# Design review: a minibinder for a Rhizobacter DUF2384 domain-containing protein

Target, the DUF2384 domain-containing protein from Rhizobacter sp.: MSLEPSTAEPDGLRRDSVTPESDEGIRRVPSDRDFVAMRVGYRATGGIARGDDLARLLEDMQRGDVSTLARLIASGAVFGFDWHGSFWVPMFQFELSDLSVKPLVRQVQTELAQVFDGWTIAVWFAQRNSWLDEQRPVDLLDTHRSAVLYAAWADRLIASG

Starting binder, 92 residues: DDDDDDDDSKRKRRRRKKLLKRFARYALKLVQNGKLDGIEDIDWEELEKLDPTFARILKFFFEKAKDNPKARRMLEKMLIFSLEELEDEDDD

Co-folded model of the target and the binder:
Amino acid sequence: MSLEPSTAEPDGLRRDSVTPESDEGIRRVPSDRDFVAMRVGYRATGGIARGDDLARLLEDMQRGDVSTLARLIASGAVFGFDWHGSFWVPMFQFELSDLSVKPLVRQVQTELAQVFDGWTIAVWFAQRNSWLDEQRPVDLLDTHRSAVLYAAWADRLIASG
Amino acid sequence: DDDDDDDDSKRKRRRRKKLLKRFARYALKLVQNGKLDGIEDIDWEELEKLDPTFARILKFFFEKAKDNPKARRMLEKMLIFSLEELEDEDDD
């Protein structure tokens, strides 16, 4: 005697994979396996870096320091996620030659942050996206900027409604 | 100047961009005037040939905007951004 959802799988039961937590603090905590998958997913696009390692890299390249990184994160120009007491940053957000920040990331992150936390935004960029013909947003940032932002708007609407 | 193939490719990109701007302006007009049923006048087949991702997402937003004021505001914002990007991507 299950209730019938109206159409697709509104409760995320497509494969029993995305189940909300218990009643007390409905949040899904990433597992070690989820973090490994995150690292693998970003391997081809520069990986993910711990914030303290990234701050050291900025200093080594004379592009700033920990305060510079903190300002980028606080302003939304750069996003990341906490995992086991460390802050992690997907490196695709930077031009690797000079560590300048790619402007599109702020636009996309600002929209997605309305409905997603930093972990979920990192997943969103690294997963195949049906709006983008099963391509990953992270792979299209430099070549199809507008399409990535349109997909972010569409997925924001879906998540909020 | 240096290459005749380059001139032909540049003309095709300019034409595609011009057509995409025309679609986006018309769509924005529909949204701003509350005439969402006017999507029937859009040549979706041609738009899909020009930019299939834009076409799919635009169609999705028009369907949602019929009953969802938030979706309508997001659609308007998207269309304004699209027009600005098409102006700013004039290189070559």

The target site comprised a hydrophobic helix face bearing Tyr150, Trp153, Ala154 and Leu157, and a loop running from Ser130 to Asp133. The binder met it with helices 4 and 5.

Nothing was measured: all structures and outcomes were computed. Each variant was built on and compared with the reference, the best design up to that point.

## 1. Positions 56, 60 and 64

After mutation of arginine 56 to glutamate, phenylalanine 60 to lysine and lysine 64 to asparagine, predicted binding deteriorated sharply. The binder docked differently. Its Glu56 lost arginine's salt bridge to target Asp133 and hydrogen bonds to the loop backbone. Binder Lys60 reached only target Trp131, whereas phenylalanine had also covered Ala154, Leu157 and Ile158.

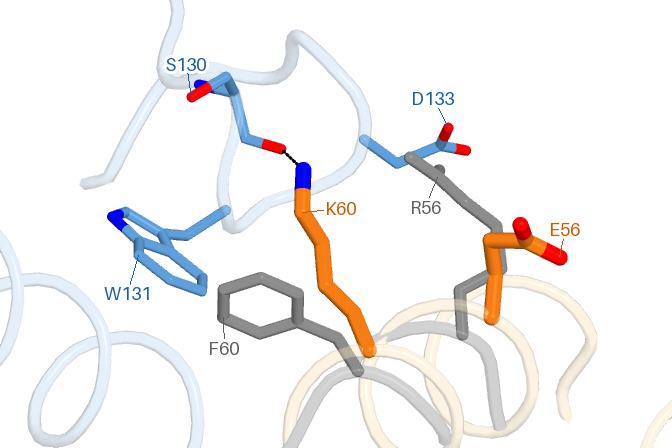
Phenylalanine 60 to lysine and arginine 56 to glutamate, with old side chains gray, new ones orange, and target Ser130, Trp131 and Asp133 blue. Only one of the repeated predictions is pictured each time, with dashes for its possible hydrogen bonds; a bond that most other predictions lack is treated as absent in the text.

## 2. Positions 54, 56, 68 and 71

Carrying phenylalanine 54 to methionine, arginine 56 to lysine, asparagine 68 to tyrosine and alanine 71 to aspartate, the modelled complex appeared far less stable than the reference. No reliable arrangement emerged. Binder Ala71 had rested against target Leu157, plausibly a poor neighbour for a carboxylate.

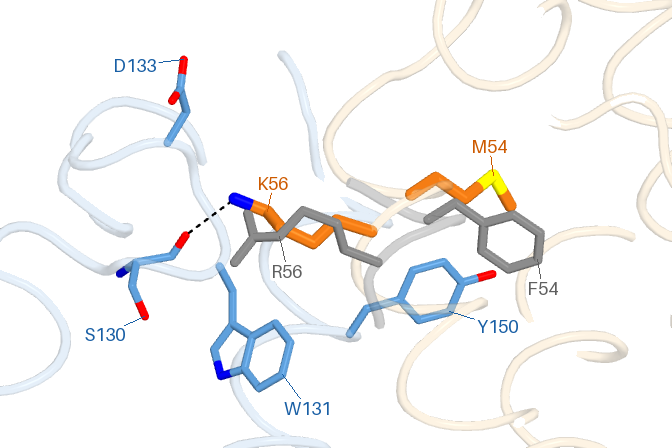
Arginine 56 to lysine and phenylalanine 54 to methionine, with target Trp131, Asp133 and Tyr150.

## 3. Positions 56, 57 and 64

The variant combining arginine 56 to glutamate, isoleucine 57 to leucine and lysine 64 to isoleucine showed much poorer predicted binding. The binder repositioned, its Glu56 pairing with target Arg145 and Gln107. Repulsion from target Asp133 may have contributed.

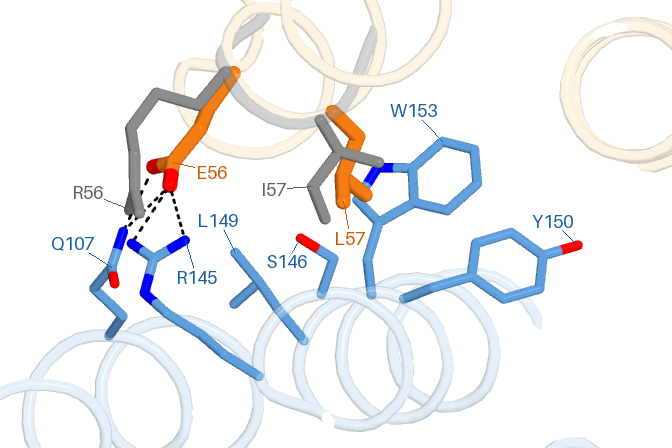
Isoleucine 57 to leucine and arginine 56 to glutamate, with target Gln107, Arg145 and Tyr150.

## 4. Positions 49, 53 and 88

Mutating lysine 49 to alanine, threonine 53 to valine and aspartate 88 to alanine rendered the binder stickier toward the target in the prediction. Binder Thr53 had only grazed the site, while the nonpolar valine settled against target Ala147. The other two positions made no lasting contact, but their share was not isolated. This variant became the reference.

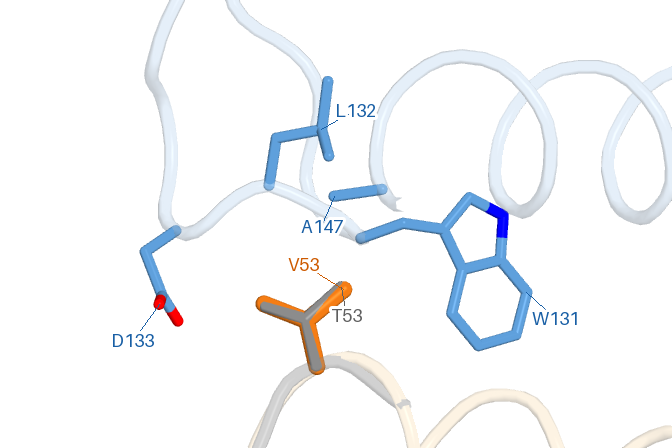
Threonine 53 to valine, with target Trp131, Leu132 and Ala147.

## 5. Positions 50, 56, 77 and 81

After leucine 50 to valine, arginine 56 to lysine, lysine 77 to glutamine and phenylalanine 81 to aspartate, computed binding deteriorated greatly. Binder Phe81 had covered target Ser146, Leu149, Tyr150 and Trp153; the small, charged aspartate merely brushed the two rings. Salt bridges to target Asp133 and Glu111 also disappeared.

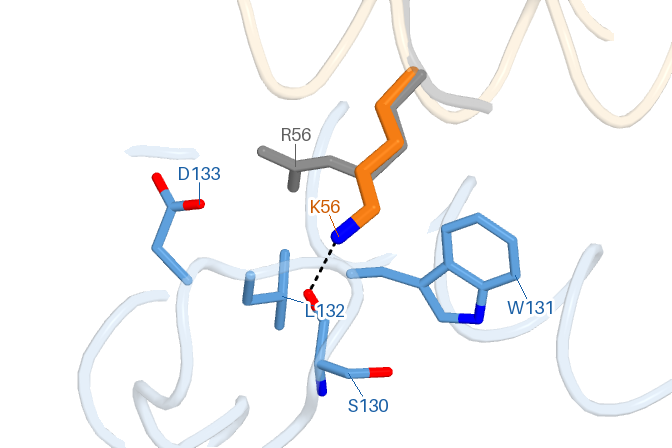
Arginine 56 to lysine, with target Ser130, Trp131 and Asp133.

## 6. Positions 56, 57, 60 and 61

With arginine 56 to tryptophan, isoleucine 57 to methionine, phenylalanine 60 to isoleucine and phenylalanine 61 to methionine, the predicted complex appeared much less stable. The binder could not be placed with confidence. All the replacements were hydrophobic, suggesting that the target surface from Trp131 to Leu157 also required particular shapes or polar partners.

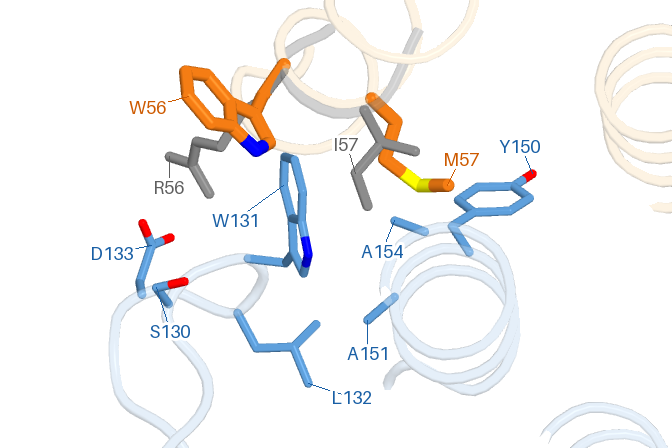
Arginine 56 to tryptophan and isoleucine 57 to methionine, with target Trp131, Asp133 and Tyr150.

## 7. Positions 60, 64 and 81

The variant with phenylalanine 60 to leucine, lysine 64 to glutamate and phenylalanine 81 to leucine showed far poorer modelled binding. Its docking was uncertain. Both binder rings had spanned broad patches of the target helix, which the smaller leucines perhaps could not fill.

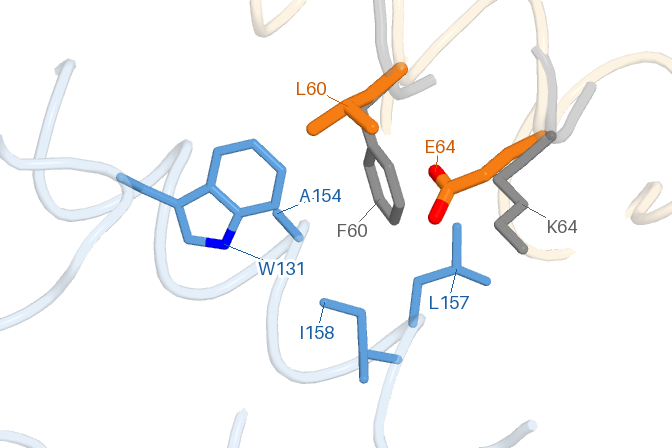
Phenylalanine 60 to leucine and lysine 64 to glutamate, with target Trp131, Ala154 and Leu157.

## 8. Positions 54, 64, 74 and 85

Changing phenylalanine 54 to isoleucine, lysine 64 to threonine, methionine 74 to isoleucine and glutamate 85 to tyrosine was predicted to make the binder far less sticky. Both isoleucines kept their predecessors' partners. However, the binder's unmutated Lys77 lost its packing against target Trp153, as did its Phe81 against target Ser146 and Tyr150, so the damage may have been indirect.

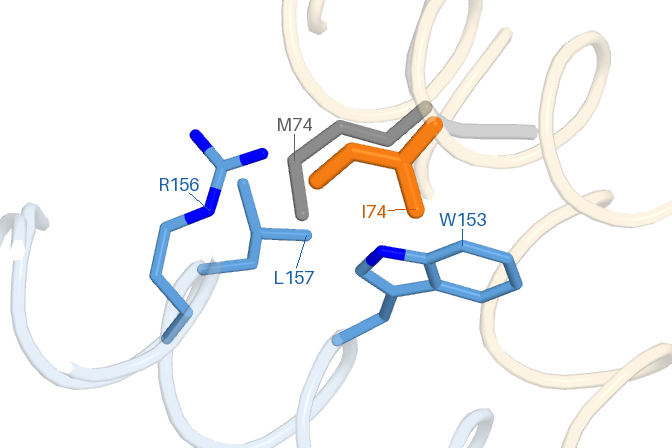
Methionine 74 to isoleucine, with target Trp153, Arg156 and Leu157.

## 9. Positions 53, 56, 61 and 85

Following valine 53 to alanine, arginine 56 to methionine, phenylalanine 61 to methionine and glutamate 85 to isoleucine, expected binding fell steeply. No dependable complex resulted. Methionine could supply neither the charge that had paired with target Asp133 nor the ring that had met target Trp153, both plausible causes.

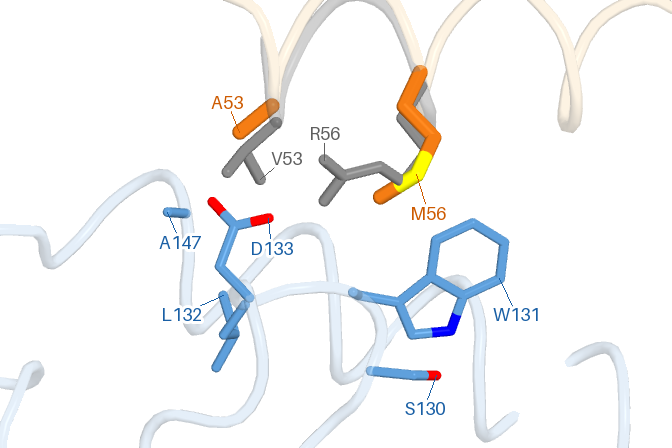
Arginine 56 to methionine and valine 53 to alanine, with target Trp131, Asp133 and Ala147.

## 10. Positions 54, 70, 77 and 78

Carrying phenylalanine 54 to leucine, lysine 70 to arginine, lysine 77 to arginine and methionine 78 to lysine, the computed complex appeared far less stable. Its geometry was unresolved. Binder Met78 had lain against target Tyr150 and Trp153, where burying a charge was probably costly.

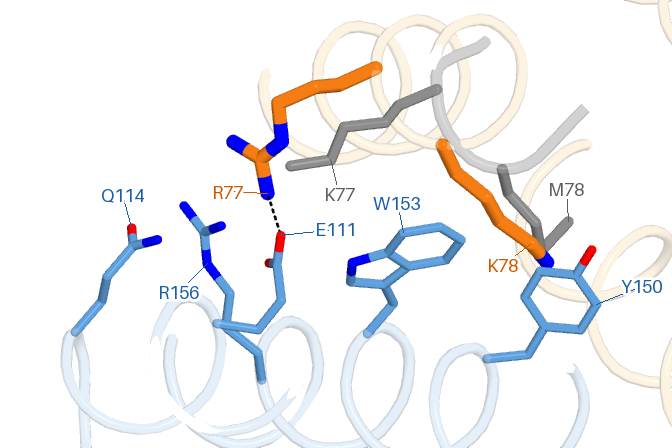
Methionine 78 to lysine and lysine 77 to arginine, with target Glu111, Tyr150 and Trp153.

## 11. Positions 57, 71 and 74

The variant bearing isoleucine 57 to glycine, alanine 71 to tyrosine and methionine 74 to leucine showed much weaker predicted binding. It found no convincing placement. Glycine removed a side chain touching target Trp131, Tyr150 and Ala151 and may have loosened binder helix 4, while tyrosine may have crowded target Leu157.

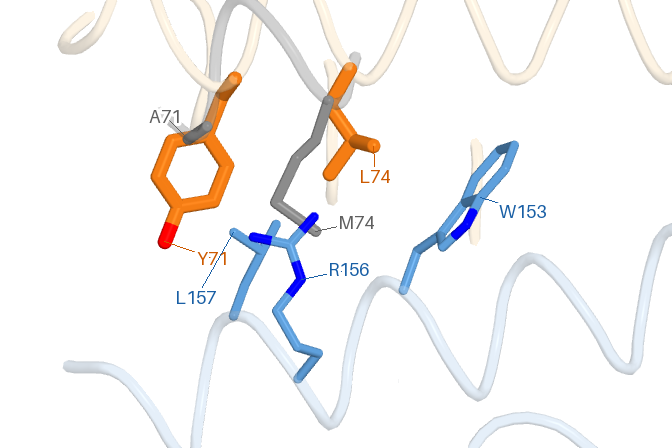
Methionine 74 to leucine and alanine 71 to tyrosine, with target Trp153, Arg156 and Leu157.

## 12. Positions 61, 68, 70 and 78

Together, phenylalanine 61 to asparagine, asparagine 68 to tryptophan, lysine 70 to tryptophan and methionine 78 to glutamine left the modelled binder much less sticky. It shifted, bringing both new tryptophans onto target Trp131, which binder Arg56 released. Added rings at the rim apparently could not offset polar residues in the centre.

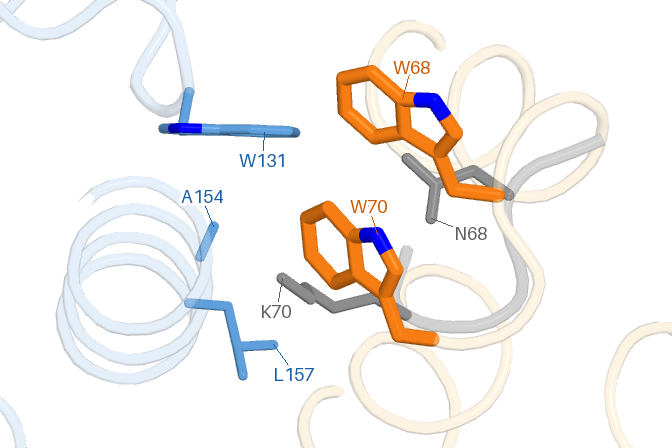
Lysine 70 to tryptophan and asparagine 68 to tryptophan, with target Trp131, Ala154 and Leu157.

## 13. Positions 4, 24, 56 and 77

After aspartate 4 to glycine, alanine 24 to valine, arginine 56 to lysine and lysine 77 to glutamine, predicted binding remained comparable, and the reference was retained. The first two positions had no stable target contact. Binder Lys56 kept the salt bridge to target Asp133, while binder Gln77 gave up the one to target Glu111. Variant 5 shared these two mutations, which pointed to its Asp81 as the likelier culprit there.

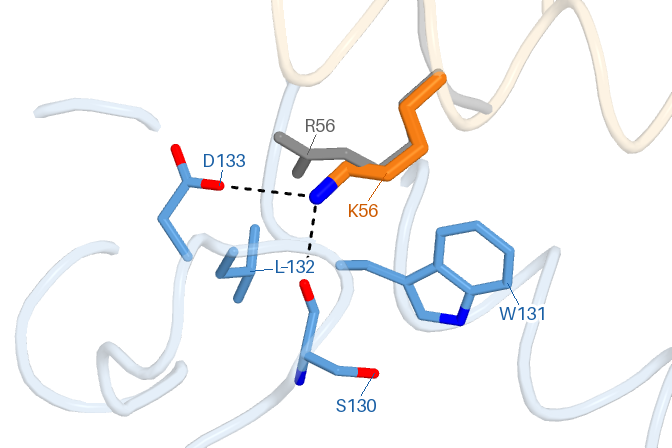
Arginine 56 to lysine, with target Ser130, Trp131 and Asp133.

## 14. Positions 61, 64 and 74

With phenylalanine 61 to tryptophan, lysine 64 to leucine and methionine 74 to glutamate, the modelled complex appeared far less stable. The mutated residues landed on another surface, around target Met91 and Leu96. A bulkier ring and a new charge probably fitted poorly against target Trp153 and Leu157.

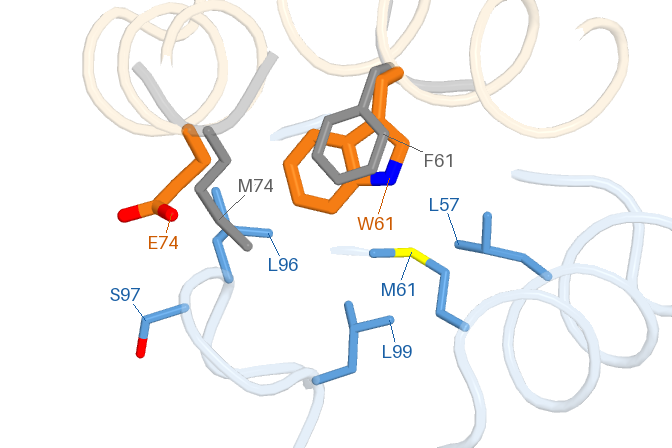
Phenylalanine 61 to tryptophan and methionine 74 to glutamate, with target Met61, Leu96 and Ser97.

## 15. Positions 13, 57, 70 and 72

The variant with arginine 13 to lysine, isoleucine 57 to leucine, lysine 70 to glutamate and arginine 72 to leucine showed better predicted binding and became the reference. Binder Lys70 had only skimmed target Ser160; glutamate formed a salt bridge with target Arg156, despite the nearby like charge of target Glu111. Binder Leu57 retained target Trp131 and Tyr150 but lost Ala151, and binder positions 13 and 72 made no lasting contact.

Elsewhere, binder Arg56 and Glu85 gained hydrogen bonds to target Ser130 and Ser146 respectively, while binder Phe54, Lys64 and Ala71 lost packing. The new salt bridge was a plausible contributor, though it was not tested alone.

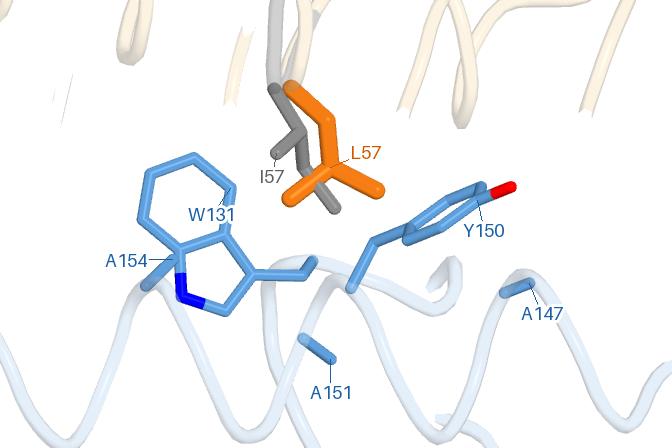
Isoleucine 57 to leucine, with target Trp131, Tyr150 and Ala151.

## 16. Positions 56, 57, 61 and 81

Mutating arginine 56 to proline, leucine 57 to alanine, phenylalanine 61 to isoleucine and phenylalanine 81 to isoleucine made the binder far less sticky in the prediction. No trustworthy docking remained. Proline could not reproduce arginine's bonds to the target loop and probably strained binder helix 4, while the other mutations shrank side chains that had covered target Tyr150 and Trp153.

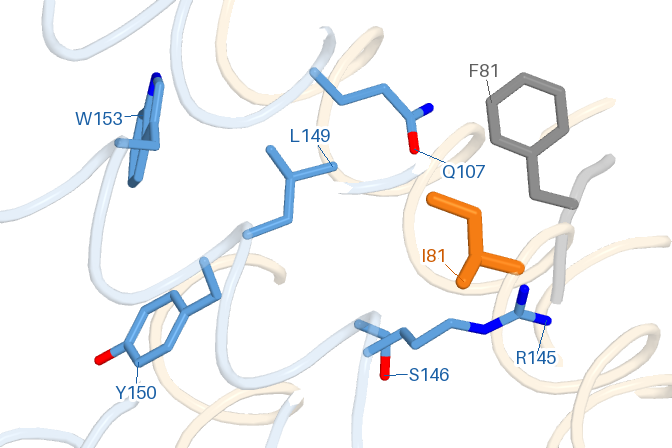
Phenylalanine 81 to isoleucine, with target Leu149, Tyr150 and Trp153.

## The resulting design and the target's preferences

Variant 15 was best overall, with far better predicted binding than the start. It carried its own four mutations and the three from variant 4.

Final sequence: DDDDDDDDSKRKKRRRKKLLKRFARYALKLVQNGKLDGIEDIDWEELEALDPVFARLLKFFFEKAKDNPEALRMLEKMLIFSLEELEAEDDD

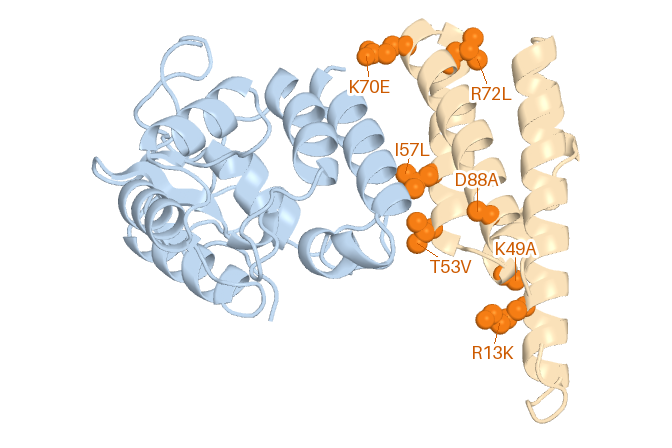
The final complex, with the target pale blue, the binder pale orange and side chains that differ from the start as orange spheres.

The predictions favored a closely fitted hydrophobic centre: phenylalanines at binder positions 60, 61 and 81, methionines at 74 and 78, and leucine or isoleucine at 57, together covering target Trp131, Tyr150, Trp153, Ala154 and Leu157. At the rim, they favored a positive residue at binder position 56, arginine or lysine, to engage target Asp133 and the loop backbone. Binder Val53 near that loop and binder Glu70 facing target Arg156 each accompanied a gain, whereas the salt bridge from binder position 77 appeared dispensable.

Because mutations always came in groups, these preferences remained inferences. The predictions disfavored variants that placed charged or polar residues in the centre, resized the three central phenylalanines, removed the positive charge at 56, or put glycine or proline into helix 4.